Student: The target is a polysaccharide biosynthesis domain-containing protein: MDPKFLKLTKLDEKIYSTFRETFKELDIKLLKPDDLKSDEAKETWRPFCNQFEGLIEDFNYGTLLRLDCEKDYTEENTIFATRVQFFAVEIARNREGYNNTVFMSKSSKS

The starting nanobody, numbered sequentially along its chain, is: QVQLVESGGGLVQAGGSLRLSCAASGSISSAIMVGWYRQAPGKQRELVAAIGRGGFPKYADSVKGRFTLSRDNAKNTVYLQMNSLKPEDTAVYYCNVYRGGFYWGQGTQVTVSS

Computed backbone of the complex, before any changes:
């Protein structure tokens, strides 16, 4: 399936539009840890994520996020992020064509 | 839908070991992520260990070298081997699976006495 049409949440459109309004030029093909974990990044991410409290279940719980969208979930290519951060980045990666070469939201193992 | 049941919790002395199990009613091999979380009283639930599709397990800094996540896809079961337990590891431990949504078990209590 073309990643541009994958839905990850019921709020994908709002998450994506708000994400790119807030992070206009963030490079989501290759994230740096500081894009998520620096004090400056946290000051932007915190209000972004908090607007989804009550709208996305478990919005602030941790999950794994890939740094390089062209690589798999390896120890060196993953970072802990909140679920809203995960959704924002992965929705944007899907919409902007960065996940076309990797099985992203679906496991090839059944 | 995925139903998850945790087991293996209990009371253990500091320095001891426990092995948690999470049995899933559906296939976990199709899950995007499988992980263990914990919640101490009055605190938010935190990610302890997780493994993504086709990947290597990743651990919170507080448990690296002490905890080992593994899965047995044939049994639809995820394990958390916890060694060198400390009182600060005391919490309810939850299994979580991401597959079209996040699914939780009901939790299993781990209590580590000093």
């Amino acid at each position: 399936m073309d990643p541009k049409f994958l839905k990850l949440t019921k709020l994908d459109e709002k998450i994506y539009s708000t994400f790119r309004e807030t992070f206009k030029e963030l490079d989501i093909k290759l994230l740096k840890p500081d894009d998520l974990k620096s004090d400056e990044a946290k000051e932007t991410w915190r209000p972004f994520c908090n607007q989804f409290e009550g709208l996305i279940e478990d919005f602030n719980y941790g999950t794994l996020l890939r740094l390089d969208c062209e690589k798999d979930y390896t120890e060196e290519n993953t970072i802990f992020a909140t679920r809203v951060q995960f959704f924002a980045v992965e929705i944007a990666r899907n919409r902007e064509g960065y996940n076309n070469t990797v099985f992203m939201s679906k496991s090839s193992k059944s | 839908q995925v139903q998850l049941v945790e087991s293996g919790g209990g009371l253990v002395q500091a320095g001891g070991s426990l092995r948690l199990s999470c049995a899933a009613s559906g296939s976990i091999s199709s899950a995007i992520m499988v992980g263990w979380y914990r919640q101490a009283p009055g605190k938010q639930r935190e990610l302890v260990a997780a493994i993504g599709r086709g990947g290597f397990p990743k651990y919170a800094d507080s448990v690296k070298g002490r905890f080992t996540l593994s899965r047995d896809n044939a049994k639809n079961t995820v394990y958390l081997q916890m060694n060198s337990l400390k009182p600060e590891d005391t919490a309810v431990y939850y299994c979580n699976v991401y597959r079209g949504g996040f699914y939780w078990g009901q939790g299993t209590q781990v209590t580590v006495s000093s």

None of these binders has been made or tested, so every structure and outcome is a prediction.

What do I51E, G52Y and Y98V do in the first trial?

Tutor: In the binder's CDR2 loop, I51 and G52 graze target L64, and G52 also brushes target Y73. Y98, in CDR3, rests against target F86 and F87. Predicted affinity decreases, and no reliable pose emerges. Crowding at 52 or losing the aromatic ring at 98 could be responsible. The start remains the working design.

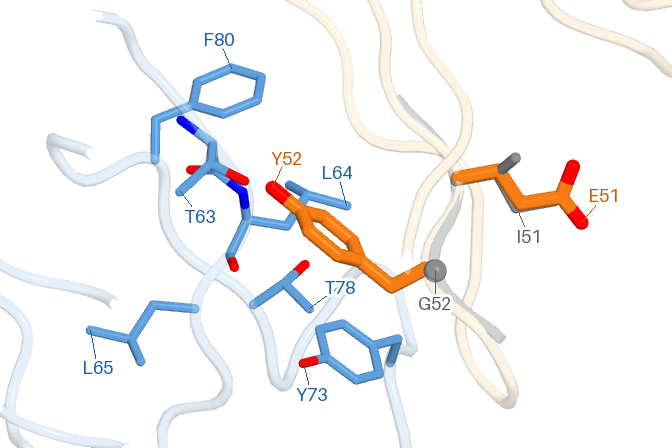
G52Y and I51E are overlaid on the earlier pose near target L64 and Y73, with old side chains gray, new ones orange and target residues blue. These views use one predicted model apiece and draw its polar contacts as dashes; only those that persist from model to model count as bonds in the text.

Student: What about Y98E with F102T?

Tutor: Both CDR3 rings touch target F87, with Y98 also on target F86 and F102 on target R83. The pair underperforms in silico and is dropped. Its placement is uncertain, but two polar replacements probably cover the target's phenylalanines poorly.

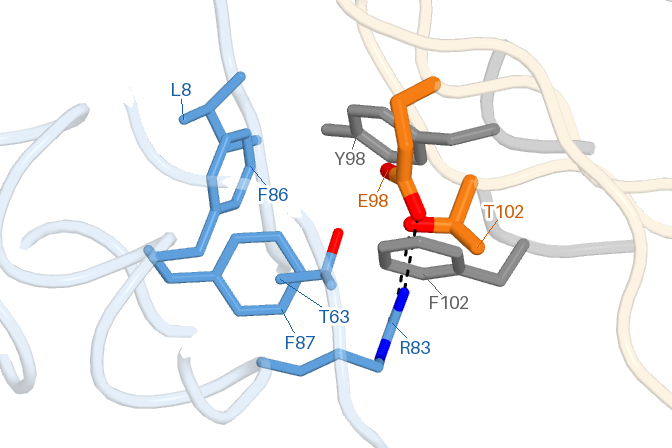
F102T and Y98E are shown with target R83, F86 and F87.

Student: And A31D with Y59W?

Tutor: A31 in CDR1 has no stable contact, and Y59 in CDR2 just reaches target F80. Predicted binding is reduced, so neither is kept. There is no dependable pose to explain why.

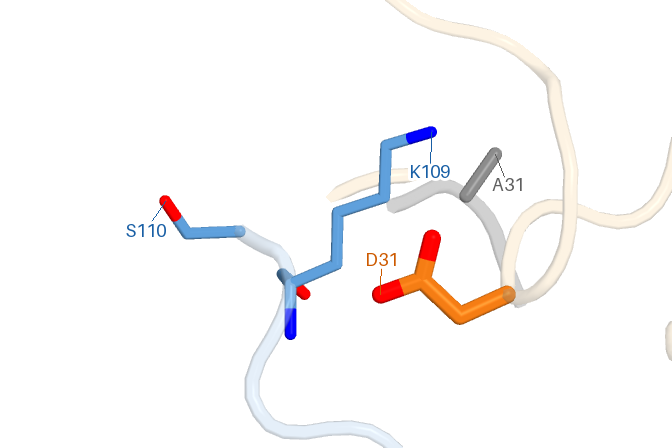
A31D is shown with target K109 and S110.

Student: How do S27K and G52D fare?

Tutor: S27 in CDR1 lacks a steady partner, while G52 sits at the edge of target L64 and Y73. Predicted affinity decreases, leaving the working design as it was. The pose is unresolved, though aspartate may fit badly where glycine needs no room.

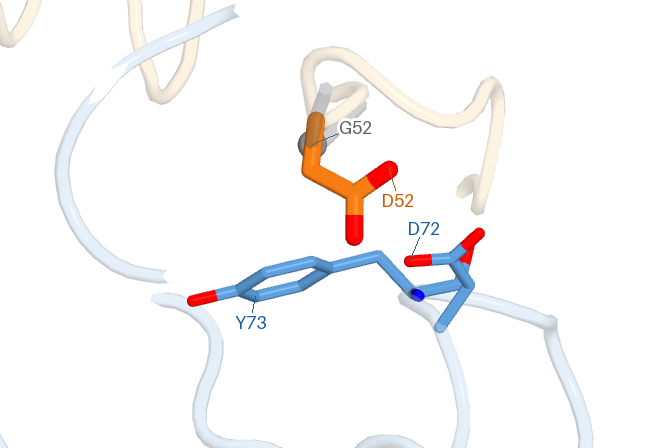
G52D is overlaid on the earlier pose beside target D72 and Y73.

Student: What happens with S30T and M33Q, both in CDR1?

Tutor: S30 makes no lasting contact, and M33 leans on target L64. Predicted affinity increases greatly, and this becomes the working design. Q33 hydrogen-bonds to target T63, Y73 and the L64 backbone while packing against L64 and Y73, although some contacts elsewhere are lost. T30 still has no steady partner, so glutamine is the likelier contributor: it has roughly methionine's reach and adds a hydrogen-bonding amide. Neither mutation is tried alone, however.

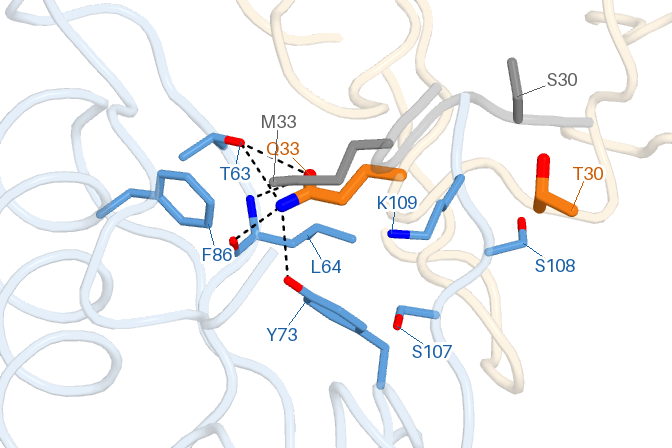
M33Q and S30T appear with target T63, L64 and Y73.

Student: What about R53K and G100S?

Tutor: R53 in CDR2 skims target D72, Y73 and V102, and G100 in CDR3 has no regular contact. Predicted binding is improved, and both are carried forward. K53 forms a backbone-to-backbone hydrogen bond with target Y73, binder K58 gains packing against target I79, and S100 stays unengaged. CDR2 may simply be seated better.

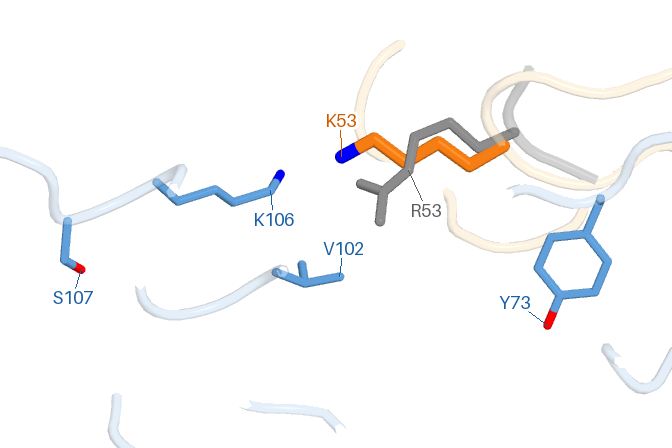
R53K appears with target Y73, V102 and K106.

Student: And I51L with N96A?

Tutor: I51 lightly touches target L64, and N96 in CDR3 now only grazes target R83. The variant underperforms badly in silico and is set aside. L51 remains marginal, A96 has no stable contact, and binder Q33 loses its hydrogen bond to target Y73. Lightly engaged residues may help position the ones that do more.

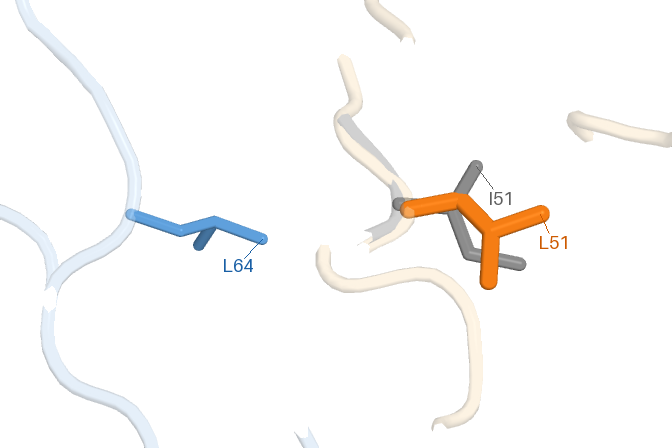
I51L is shown beside target L64.

Student: What do I32V, K53R and Y98I do together?

Tutor: I32 in CDR1 lies against target Y73, K53 bonds to that residue's backbone, and Y98 rests on target F86. Predicted affinity decreases sharply, so none is kept. Those contacts survive, and R53 adds a salt bridge to target D72, but it also approaches the positive target R66. Repulsion may contribute, as may lost packing on target T63 and I79.

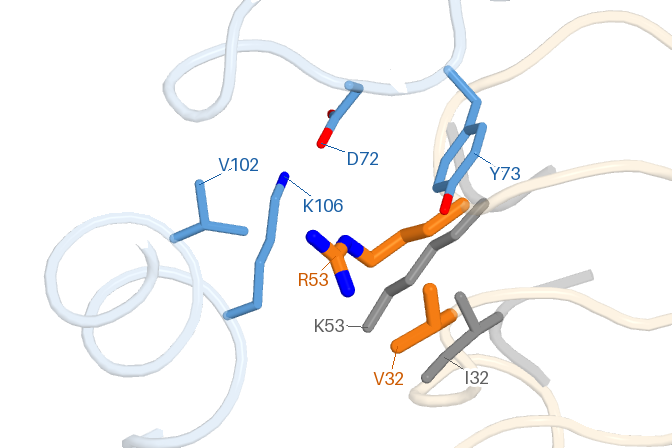
K53R and I32V appear with target D72, Y73 and K106.

Student: How about Q33I, G52V and K58M?

Tutor: Q33 bonds to target T63, L64 and Y73, and G52 borders the latter two. K58 in CDR2 lies across target L64, T78, I79 and F80. Predicted binding is greatly reduced, with no trustworthy pose, and the set is dropped. Isoleucine cannot make glutamine's side-chain hydrogen bonds, which is one plausible cause.

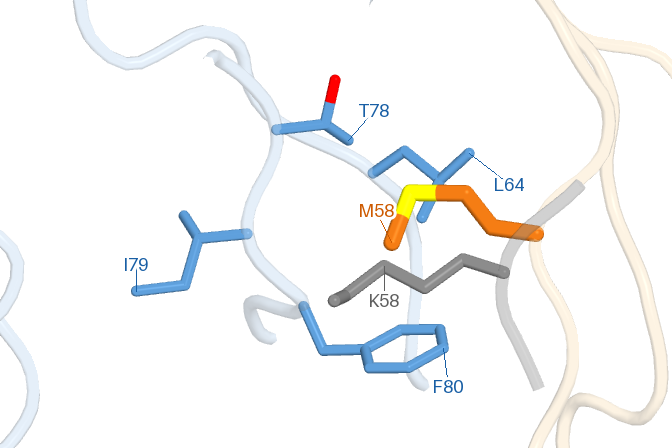
K58M is shown with target L64, T78, I79 and F80.

Student: What comes of G54R and F102W?

Tutor: G54 in CDR2 brushes target D72 and T74, while F102 covers target R83, F86 and F87. Predicted affinity decreases steeply, so the working design stands. R54 forms a salt bridge with target D72, and W102 packs against target T63, R83 and F87. However, binder Q33 and K53 lose their hydrogen bonds to target Y73, and framework Y37 loses its bond to target R83. The added bulk may disturb the fit.

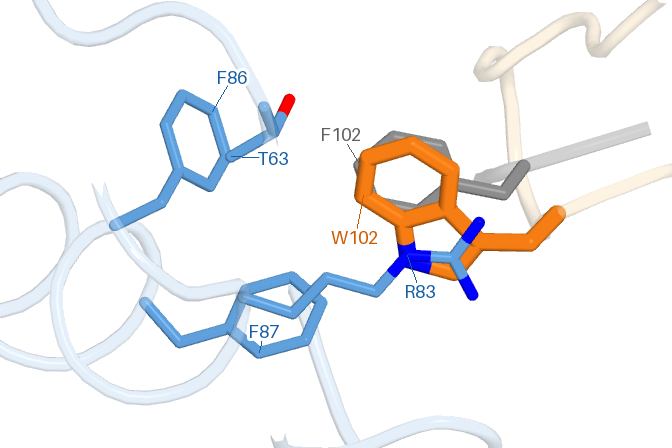
F102W appears with target T63, R83, F86 and F87.

Student: And A50S, G52T and G54I, all in CDR2?

Tutor: A50 sits against target L64, G52 skims target L64 and Y73, and G54 skims target D72 and T74. This set underperforms in silico by a wide margin and is discarded. No pose is convincing, but branched side chains replacing glycines could strain or crowd the loop.

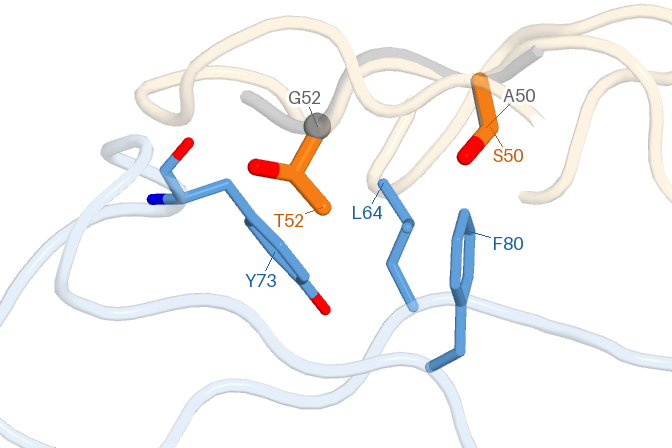
A50S and G52T are overlaid on the earlier pose near target L64, Y73 and F80.

Student: What about Q33Y with F56M?

Tutor: Q33 holds target T63, L64 and Y73, while F56 in CDR2 touches target E75 and shares a backbone hydrogen bond with target Y73. Predicted binding is strongly reduced, and neither stays. The pose is uncertain, though tyrosine may be too large for glutamine's site.

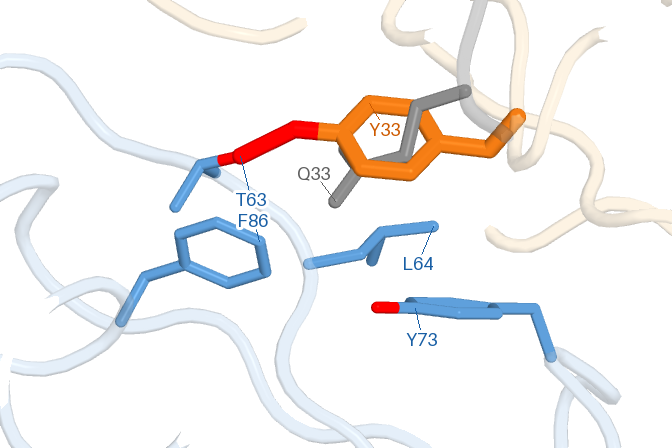
Q33Y is shown with target T63, L64 and Y73.

Student: How do K58R, Y98I and F102N fare?

Tutor: K58 spans target L64 and T78 through F80, Y98 meets target F86, and F102 contacts target R83, F86 and F87. The trio outperforms the working design in silico and replaces it. R58 packs against target L64, E75 and F80, and I98 against target R83 and F86. N102 still touches target F87 and hydrogen-bonds to target D58 and R83. Binder G101 gains a backbone bond with target K7, while Q33 lets go of target Y73.

A small amide plausibly suits the charged pair beside position 102. Y98I also belongs to an earlier losing set, so its own effect is unclear.

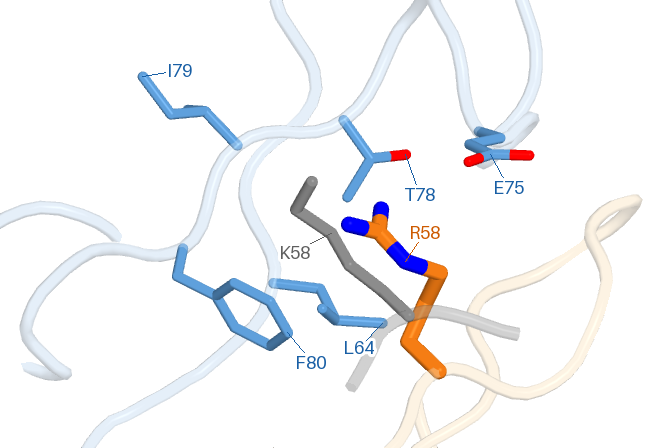
K58R appears with target L64, E75 and F80.

Student: What do I32L and I98T do?

Tutor: I32 contacts target Y73 and F86, and I98 contacts target R83 and F86. Predicted affinity decreases, so both isoleucines stay. L32 trades target Y73 for L8. T98 hydrogen-bonds to target R83, but binder Y37 and N96 lose their bonds to it, suggesting that the new partner displaces existing ones.

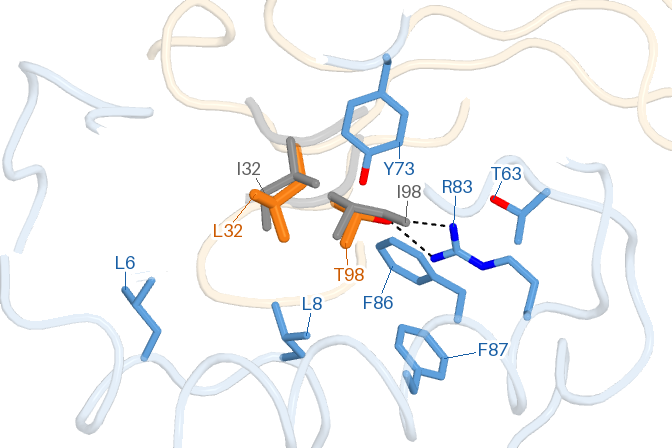
I98T and I32L are shown with target L8, Y73, R83 and F86.

Student: And K53Q with G55F?

Tutor: K53 pairs backbones with target Y73, and G55 in CDR2 grazes target Y73 and T74. Predicted binding is much reduced, and the pair is dropped. Q53 rests on target K106 without that backbone bond, and F55 finds no steady partner. The loop probably shifts, and a new bond from binder G54 to target D72 seems not to compensate.

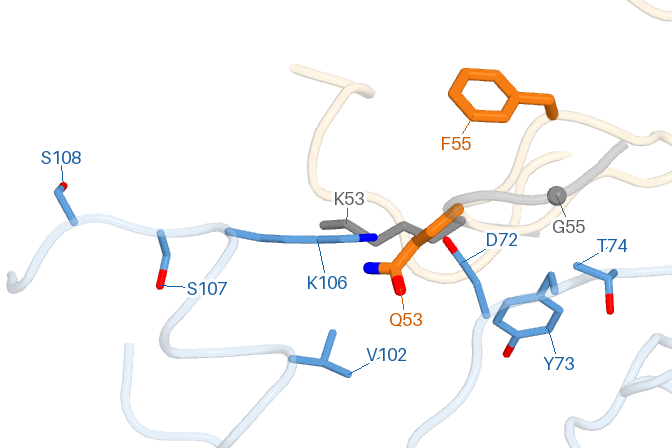
K53Q and G55F appear with target D72, Y73, T74 and K106.

Student: What about I32Y, G52I and N96Y?

Tutor: I32 lies on target Y73 and F86, G52 borders target L64 and Y73, and N96 hydrogen-bonds to target R83. The variant underperforms heavily in silico and is not kept. Y32 packs widely, including against target L6, L8 and F103, and bonds to target E90. I52 meets target Y73, while Y96 merely packs against target R83. Binder Q33 loses target L64 and framework L47 loses target F80, so the new packing appears to pull the binder off its central contacts.

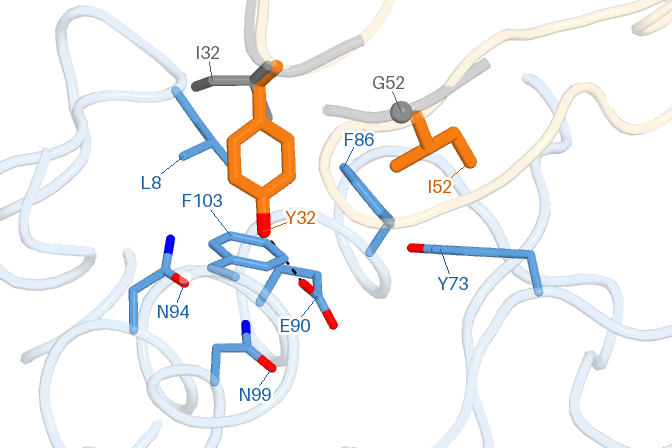
I32Y and G52I are shown near target Y73, F86 and E90, with the old binder overlaid on the new pose.

Student: What happens with G52P and N102Q?

Tutor: G52 brushes target L64 and Y73, and N102 bonds to target D58 and R83 while touching F87. Predicted affinity decreases markedly, with no reliable pose, and neither is adopted. Proline could distort CDR2, or the longer glutamine could misplace its amide.

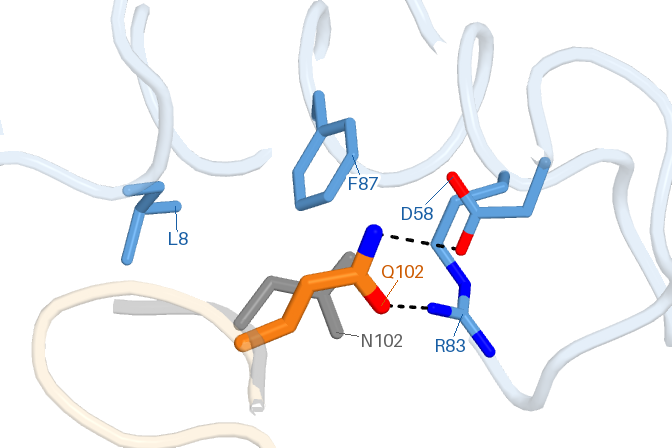
N102Q appears with target D58, R83 and F87.

Student: Which design is best overall?

Tutor: The one carrying S30T, M33Q, R53K, K58R, Y98I, G100S and F102N. It far outperforms the start in silico, and its interface is predicted with confidence: QVQLVESGGGLVQAGGSLRLSCAASGSISTAIQVGWYRQAPGKQRELVAAIGKGGFPRYADSVKGRFTLSRDNAKNTVYLQMNSLKPEDTAVYYCNVIRSGNYWGQGTQVTVSS

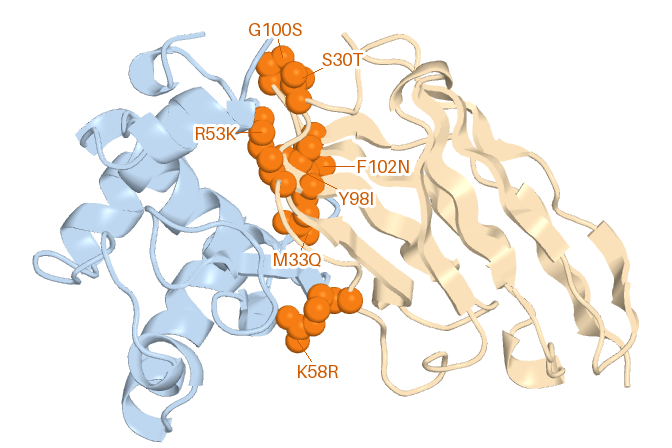
The final complex shows the target in pale blue and the binder in pale orange, with mutated side chains as orange spheres.

Student: So what does this target want from a binder?

Tutor: The predictions favor well-placed amides: binder Q33 at target T63 and the L64 backbone, N96 at target R83, and N102 at target D58 and R83. Around them, they favor isoleucines at binder 32 and 98 against target F86, a small A50 on target L64, a long R58 across target L64, E75 and F80, and K53 pairing backbones with target Y73.

The framework also carries the modelled interface. Binder Y37, R45 and W104 pack against target Y61 and L47 against target F80, while Y37, Q44 and W104 hydrogen-bond to target R83, N60 and D58 respectively.

The predictions disfavor replacing binder glycines 52, 54 and 55, putting isoleucine or tyrosine at 33, and gaining a salt bridge or extra packing at the expense of existing contacts. Every trial combines mutations, so each single-position preference remains an inference.